Tuning a nanobody against an Lcl C-terminal domain-containing protein

The target is an Lcl C-terminal domain-containing protein from Xanthomonadaceae, possibly a single domain of it: MTTNTSRFTSTQAADGTVETNIDSTTGLQWAAKPLPERVTHQQAIDQCAALDLAGYSDWRLPTRAELLTLVDLTRYDPAIDVEAFPEIKGGWFWSSDLTAWSSASAWCVGFSYGGVSYDRRSSLGFALAVRRAGQ

The starting binder is a nanobody of 119 residues: QVQLVESGGGLVQAGGSLRLSCAASGSSSGLNIMGWYRQAPGKQRELVATILDYGFAFYADSVKGRFTISRDNAKNTVYLQMNSLKPEDTAVYYCRHKNVRGDTITFYWGQGTQVTVSS

A model of the two together, with the target as the first chain:
């Protein structure tokens, strides 16, 4: 018996494009595409929460730790599985985590090389929605 | 807590237009997201459009460019302007109010309004 141990199980939209990815290593389900525009931190929270995708309505902005699970340090520019996430090319992605020293700043993860940074919540960044799979 | 009343459905010829309305009553705190869903016979209910308190909207690919969701916060009413209607748009259209407070998500649904598009 042969088993496939692929990390991501993709779901498809009606047109056959990848719509979500279920991550077997974390039990998380990810939108395959980021929000269409860079947004402020509060907009990222709100717009992920408003998402209705693949029949689910419990999407949210991920934590920094959750985003970091998608970083693939065997790759670069972008440091992510491009078959599972074909529309992630790089840039800074908002996490739900605020910095310890200021609630006006939040942590970001960059998929160009897998870096971590922070920025003021009024700045524009990308957002990728997540939910717990199986709920 | 929140009640939704839909109106504006009916029979229309292909290529025509309709405007659906959803009046909300009651109140809730937190993030409030309004939307339109539709269900055709023998199919699952599907998203048509959603709109946030401050007017940001999402659309299903099948309706982009033809449908516009909007809201009038003073009247607590959400609209769906449906242009260039096709027979495939025939369905019962439901208004949904989604309330998000921290980890708690609550859904409210209207009774539905029938839209029939004849060829």
């Amino acid at each position: 018996m042969t088993t496939n141990t692929s990390r991501f199980t993709s779901t498809q939209a009606a047109d056959g494009t990848v719509e979500t990815n279920i991550d077997s290593t974390t039990g998380l389900q990810w939108a395959a595409k980021p929000l269409p525009e860079r947004v402020t931190h509060q907009q990222a929270i709100d717009q992920c929460a408003a998402l209705d995708l693949a029949g689910y309505s419990d999407w949210r902005l991920p934590t920094r730790a959750e985003l970091l699970t998608l970083v693939d340090l065997t790759r670069y520019d972008p440091a992510i599985d491009v078959e599972a996430f074909p529309e992630i090319k790089g840039g800074w992605f908002w996490s739900s985590d605020l910095t310890a020293w200021s609630s006006a700043s939040a942590w970001c993860v960059g998929f160009s090389y897998g870096g971590v940074s922070y920025d003021r919540r009024s700045s524009l960044g990308f957002a990728l929605a997540v939910r717990r799979a199986g709920q | 807590q929140v009640q939704l009343v839909e109106s504006g459905g009916g029979l229309v010829q292909a290529g025509g237009s309709l405007r659906l309305s959803c009046a909300a009553s009651g109140s809730s705190s937190g993030l409030n997201i309004m939307g339109w869903y539709r269900q055709a016979p023998g199919k699952q209910r599907e998203l048509v459009a959603t709109i946030l308190d401050y007017g940001f909207a999402f659309y299903a690919d099948s309706v982009k460019g033809r449908f516009t969701i909007s809201r009038d916060n003073a009247k607590n009413t959400v609209y769906l302007q449906m242009n260039s209607l096709k027979p495939e748009d025939t369905a019962v259209y439901y208004c949904r109010h989604k309330n998000v407070r921290g980890d708690t998500i609550t859904f409210y649904w209207g009774q539905g309004t029938q839209v029939t598009v004849s060829s």

None of these binders has been made or assayed; structures and binding outcomes alike are computed. Numbering runs sequentially along each chain, not by an antibody scheme, and every edit is in the binder.

The nanobody sits against a target helix and nearby loop residues. On the helix, CDR1 residues Leu31 and Ile33 and CDR2 residues Leu52, Tyr54, Phe56 and Phe58 cover target Asp46, Gln47, Ala49 and Ala50. Framework Tyr37 and Leu47 meet target Asp52, as does Arg96 of CDR3. Further along CDR3, Lys98, Ile105 and Phe107 lie by target Ser57 and Asp58. Each mutant is compared with the baseline, the best design so far, whose modelled contacts can vary a little between comparisons.

1. Ile105→Asn puts a polar amide in place of a side chain resting on target Asp58. Against the target, this form is predicted to perform worse than the baseline. Its placement is uncertain, but the lost nonpolar packing may be the cost.

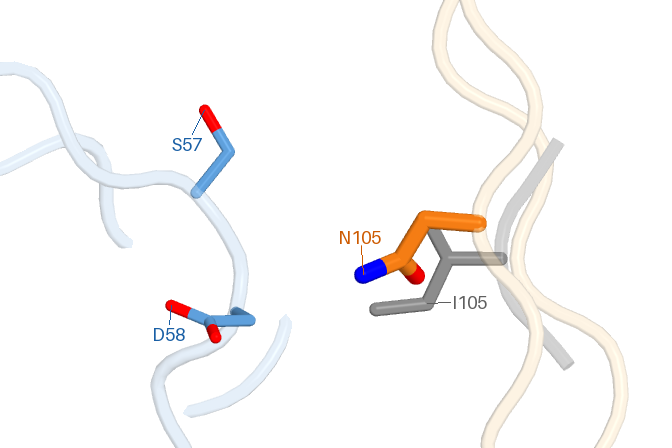
Ile105→Asn near target Ser57 and Asp58, with the old side chain gray, the new one orange and target residues blue. Only one of the repeated predictions is pictured each time, with dashes for its possible hydrogen bonds; a bond that most other predictions lack is treated as absent in the text.

2. Leu52→Trp enlarges a residue lying against target Asp46 and Ala50. The mutant is expected to bind far less avidly than the baseline. No reliable binding arrangement emerges, perhaps because the indole is too bulky to fit against the helix.

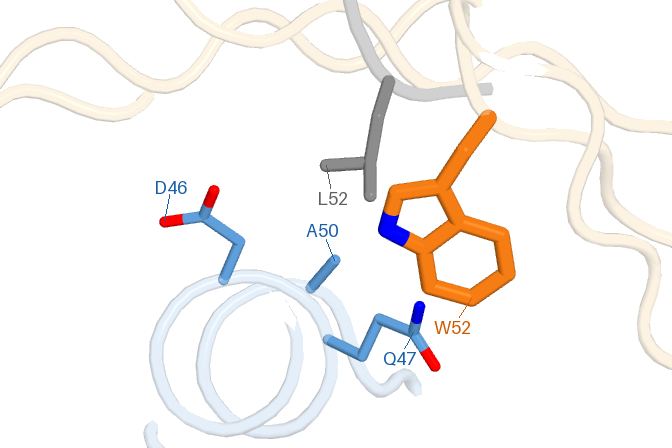
Leu52→Trp beside target Asp46, Gln47 and Ala50.

3. Leu31→Lys, Tyr54→Asn, Arg96→Asn and Phe107→Thr come together. Leu31 and Tyr54 touch target Asp46, Arg96 forms a salt bridge with target Asp52 and a hydrogen bond with target Ser57, and Phe107 leans on that serine. The predicted verdict for binding is severe impairment. The complex is poorly defined, and no single edit can take the blame.

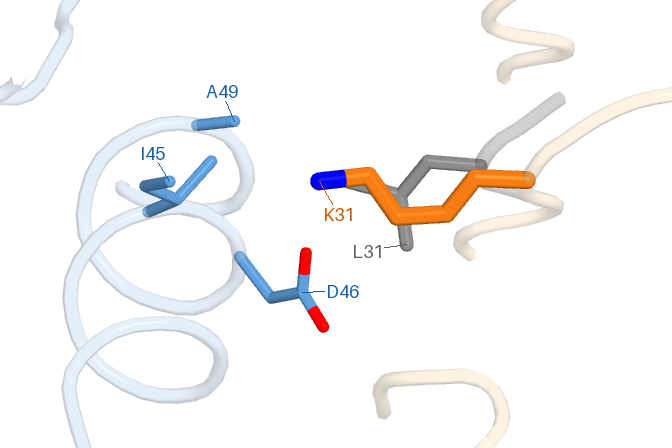
Leu31→Lys, overlaid on the earlier pose, with target Ile45, Asp46 and Ala49.

4. Tyr54→Phe removes the hydroxyl from a ring resting on target Asp46. In the prediction, this seems to diminish affinity sharply. The mutant has no dependable placement. The hydroxyl may matter on this polar stretch of helix, though the starting contacts show no hydrogen bond from it.

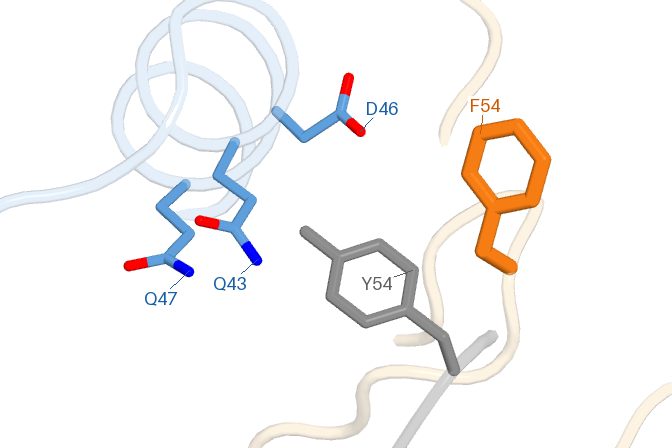
Tyr54→Phe near target Gln43, Asp46 and Gln47.

5. Arg96→Lys keeps the positive charge of the residue that pairs with target Asp52 and hydrogen-bonds to target Ser57. The lysine form is predicted to perform far worse than the baseline. With no trustworthy complex to inspect, the cause is unclear, but charge alone appears insufficient here.

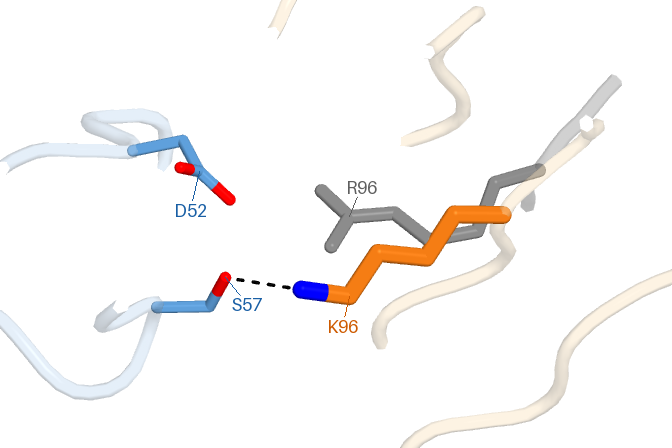
Arg96→Lys with target Asp52 and Ser57.

6. Phe58→Met exchanges a ring touching target Gln47 and Ala50 for a flexible chain. The mutant is expected to bind more avidly and becomes the baseline. Methionine keeps only the contact with target Ala50; it may settle against the helix more easily than a rigid ring.

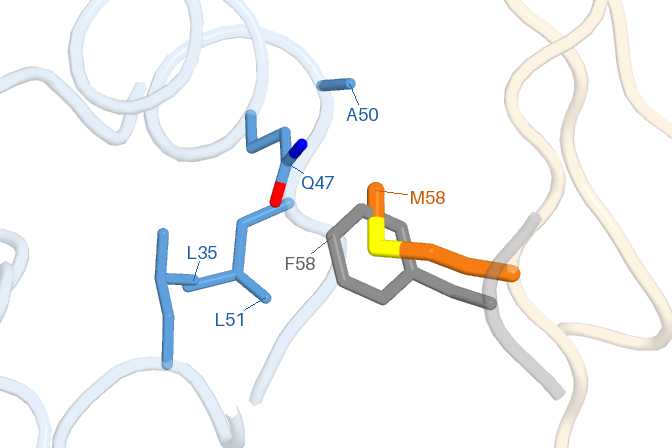
Phe58→Met among target Leu35, Gln47, Ala50 and Leu51.

7. Ile33→Val trims a carbon from a side chain touching target Ala50. The computed verdict is impairment, so isoleucine stays. Valine still reaches that alanine, and binder Tyr54 gains contact with target Asp46, so the contacts do not explain the decline.

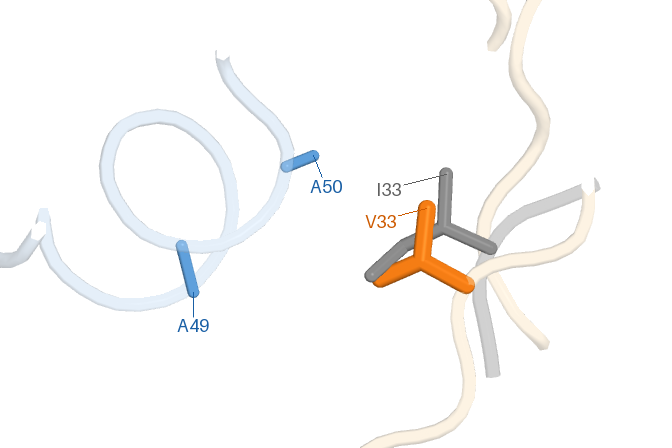
Ile33→Val beside target Ala49 and Ala50.

8. Lys98→Arg alters a residue that rests on target Ser57 and hydrogen-bonds to the backbone of target Ala49 and Ser57. The edit seems to diminish predicted affinity greatly. Yet arginine keeps those contacts, touches target Ala50, and adds hydrogen bonds to Ser57 and the backbone of target Ala50 and Leu51. The loss is unexplained, a reminder that more hydrogen bonds need not mean a better design.

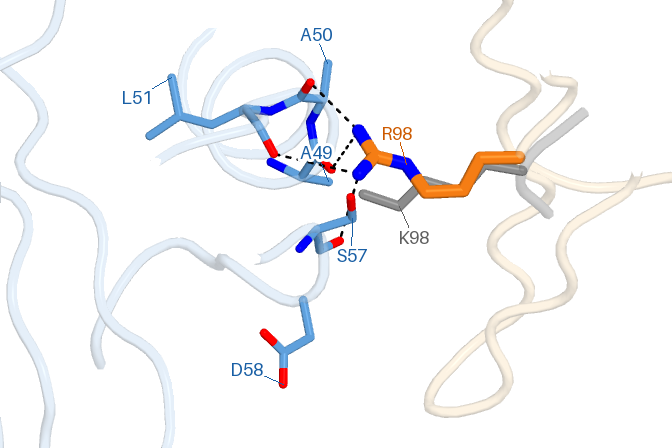
Lys98→Arg with target Ala49, Ala50, Leu51, Ser57 and Asp58.

9. Leu52→Tyr places an aromatic ring where leucine meets target Ala50. This form is modelled to perform far worse than the baseline. As with tryptophan, no clear placement results, suggesting little room for a large ring.

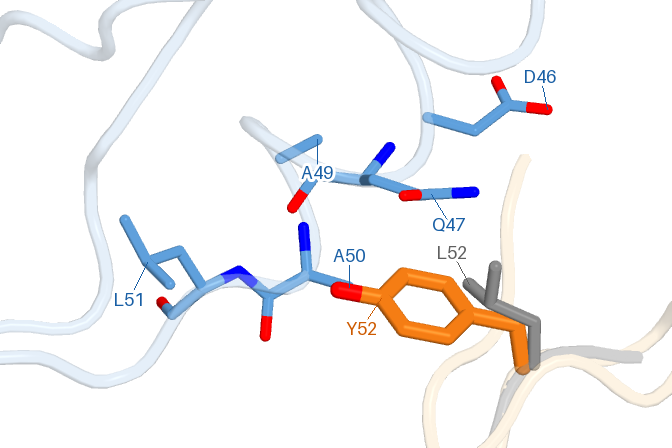
Leu52→Tyr, overlaid on the earlier pose, near target Asp46, Gln47 and Ala50.

10. Arg96→Tyr removes the charged group that bonds with target Asp52 and Ser57. The mutant is expected to bind about as well as the baseline, which keeps arginine. Tyrosine makes no lasting target contact. Binder Asn32 and Ile33 now touch target Asp46, Asn32 with a hydrogen bond, while binder Leu52 and Lys98 stop packing against target Ala50 and Ser57, respectively. These shifts may offset one another, and the salt bridge looks dispensable.

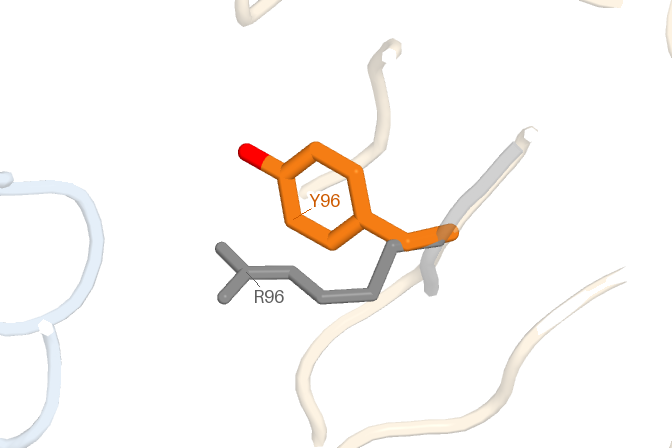
Arg96→Tyr, with the old binder overlaid on the new pose and no target residue close enough to draw.

11. Phe56→Trp enlarges the ring lying on target Gln47. The predicted verdict is improvement, and the edit joins the baseline. Tryptophan keeps that packing and adds a hydrogen bond to the glutamine, plausibly because indole offers an NH donor that phenylalanine lacks. Binder Ile33 also gains target Ala49, while Met58 leaves target Ala50 and Arg96 loses its salt bridge.

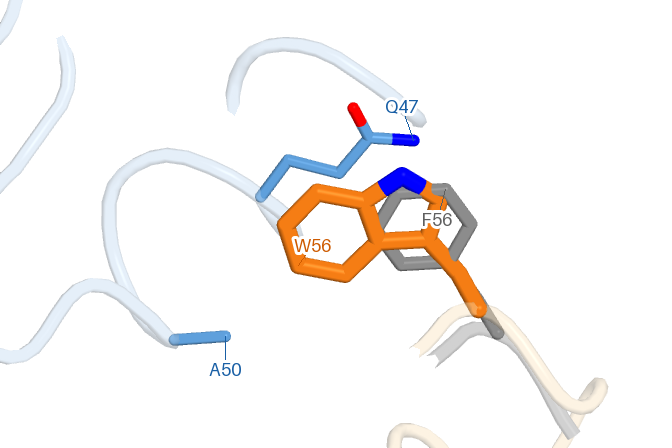
Phe56→Trp beside target Gln47 and Ala50.

12. Leu52→Tyr, Trp56→Leu, Met58→Ile and Ile105→Gln are combined. Beforehand, Leu52 touches target Asp46, Gln47 and Ala50; Trp56 bonds to target Gln47; Met58 meets target Leu51 and Asp52; and Ile105 rests on target Asp58. The set seems to diminish modelled affinity drastically. No convincing complex forms. Tyrosine at position 52 was already damaging alone, but the other edits may contribute.

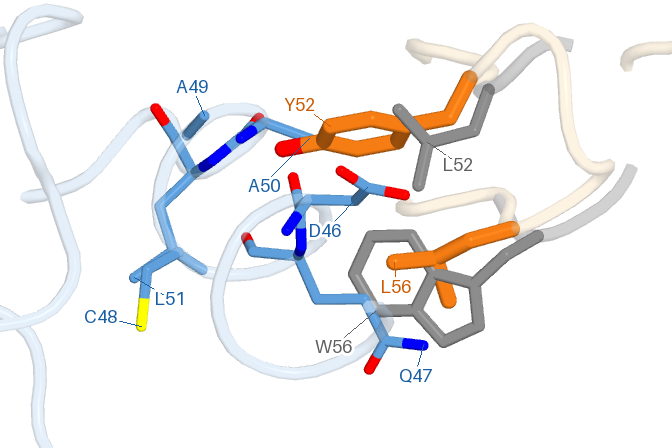
Leu52→Tyr and Trp56→Leu, overlaid on the earlier pose, along target Asp46 to Leu51.

13. Thr50→Leu lengthens a small polar residue that only grazes target Ala50. The leucine form is predicted to perform better and becomes the baseline. Leucine now sits against that alanine, although binder Ile33 loses target Ala49. A longer nonpolar side chain probably covers the alanine's methyl group more fully.

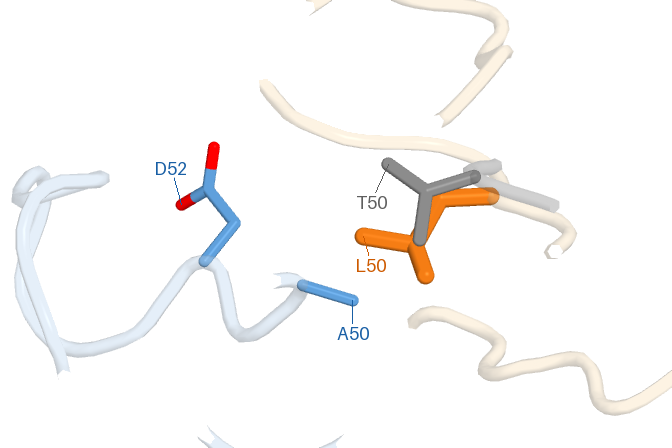
Thr50→Leu near target Ala50 and Asp52.

14. Ser28→Gly, Ile33→Val, Leu52→Ile and Asp53→Glu arrive together. Ser28 and Asp53 have no stable target contact, Ile33 touches target Ala50, and Leu52 touches target Asp46 and Ala50. The mutant is expected to bind more avidly than the baseline, and all four edits carry forward. Val33 keeps its contact, Ile52 only brushes its partners, Gly28 and Glu53 remain unengaged, and binder Leu31 gains target Ala49. Credit cannot be assigned: valine, unfavorable alone earlier, may be tolerated here or simply outweighed.

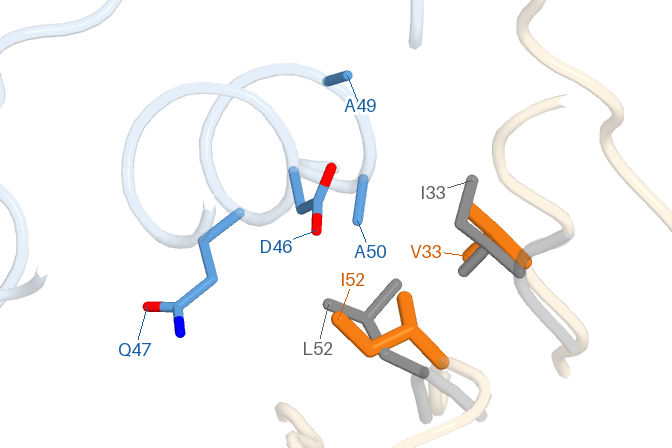
Leu52→Ile and Ile33→Val with target Asp46, Gln47, Ala49 and Ala50.

15. Leu50→Thr, Ile52→Leu, Trp56→Phe and Met58→Phe restore starting residues. In the baseline, Leu50 covers target Ala50, Ile52 skims target Asp46 and Ala50, Trp56 bonds to target Gln47, and Met58 touches target Leu51. The computed verdict is severe impairment. Leu52 contacts target Ala50, but Thr50 and Phe58 scarcely reach the target, and Phe56 packs without a hydrogen bond. Binder Leu31 and Tyr37 lose packing on target Ala49 and Asp52, respectively. Together these losses seem to outweigh the return of Arg96's salt bridge.

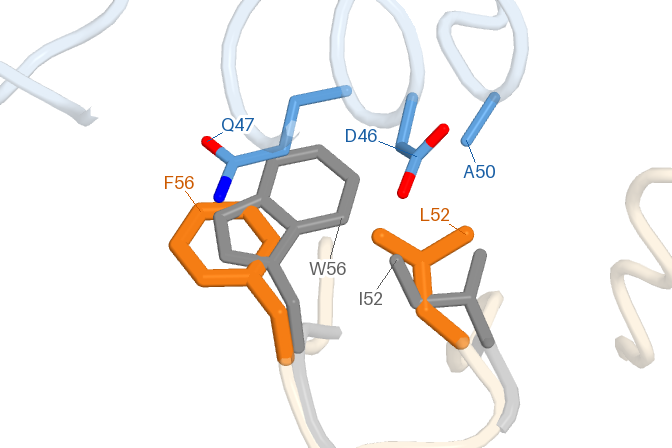
Ile52→Leu and Trp56→Phe with target Asp46, Gln47 and Ala50.

16. Leu50→Met replaces the branched side chain on target Ala50 with an unbranched one. This seems to diminish predicted affinity relative to the baseline. Methionine retains the contact, binder Tyr54 switches its hydrogen bond from target Gln47 to Asp46, and Arg96 regains its salt bridge. Leucine's shape may fit better, though the contacts do not settle this.

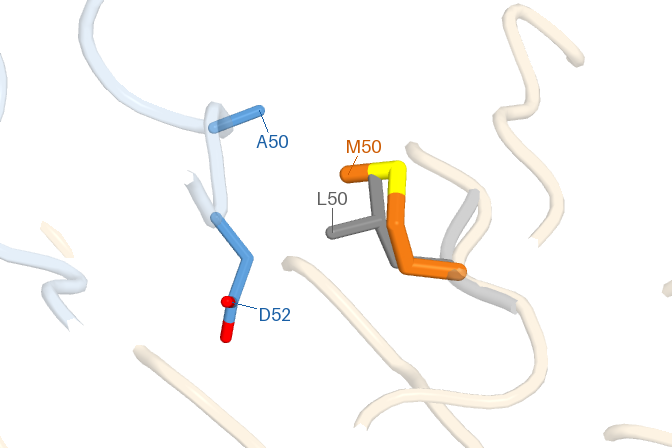
Leu50→Met near target Ala50 and Asp52.

17. Leu50→His brings a polar ring to the same contact with target Ala50. The histidine form is predicted to perform far worse than the baseline, so leucine stays. Histidine trades packing for a hydrogen bond to the alanine's backbone, which probably cannot repay the lost nonpolar contact.

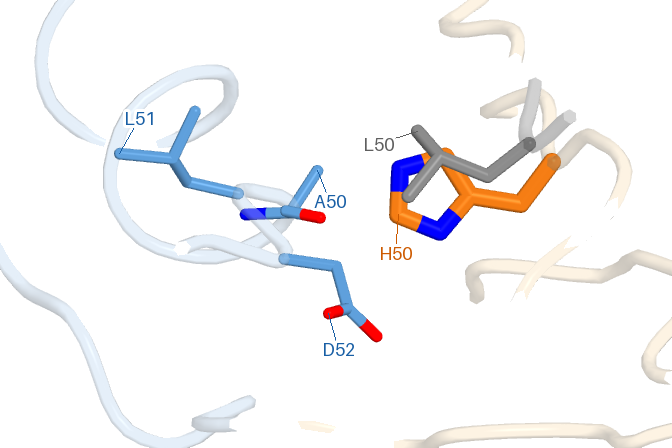
Leu50→His beside target Ala50, Leu51 and Asp52.

The best design overall is mutant 14, predicted to bind far better than the start. It carries Ser28→Gly, Ile33→Val, Thr50→Leu, Leu52→Ile, Asp53→Glu, Phe56→Trp and Phe58→Met.

Its sequence is: QVQLVESGGGLVQAGGSLRLSCAASGSGSGLNVMGWYRQAPGKQRELVALIIEYGWAMYADSVKGRFTISRDNAKNTVYLQMNSLKPEDTAVYYCRHKNVRGDTITFYWGQGTQVTVSS

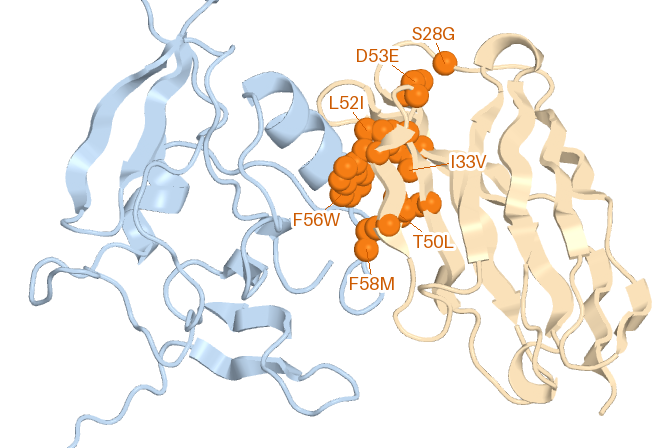
The final complex, with the target pale blue, the binder pale orange and side chains that differ from the start as orange spheres.

Against this target, the predictions favor nonpolar cover over target Ala49, Ala50 and Leu51, supplied by binder Leu31, Val33, Leu50, Met58 and Val100. Leucine is preferred to threonine, methionine or histidine at binder position 50, and methionine to phenylalanine at 58. Beside target Asp46 and Gln47, they favor aromatic rings that can hydrogen-bond: binder Tyr54 and Trp56 both bond to that glutamine in the final model.

On the loop side, the favored design keeps binder Tyr37 and Leu47 on target Asp52, binder Arg96, Lys98 and Phe107 on target Ser57, and nonpolar Ile105 on target Asp58, though the two framework positions were never varied. The predictions argue against large rings at binder position 52, removing the hydroxyl at 54, asparagine at 105, and swapping lysine and arginine at 96 or 98. Overall, they appear to reward a close fit on the helix more than a salt bridge to target Asp52.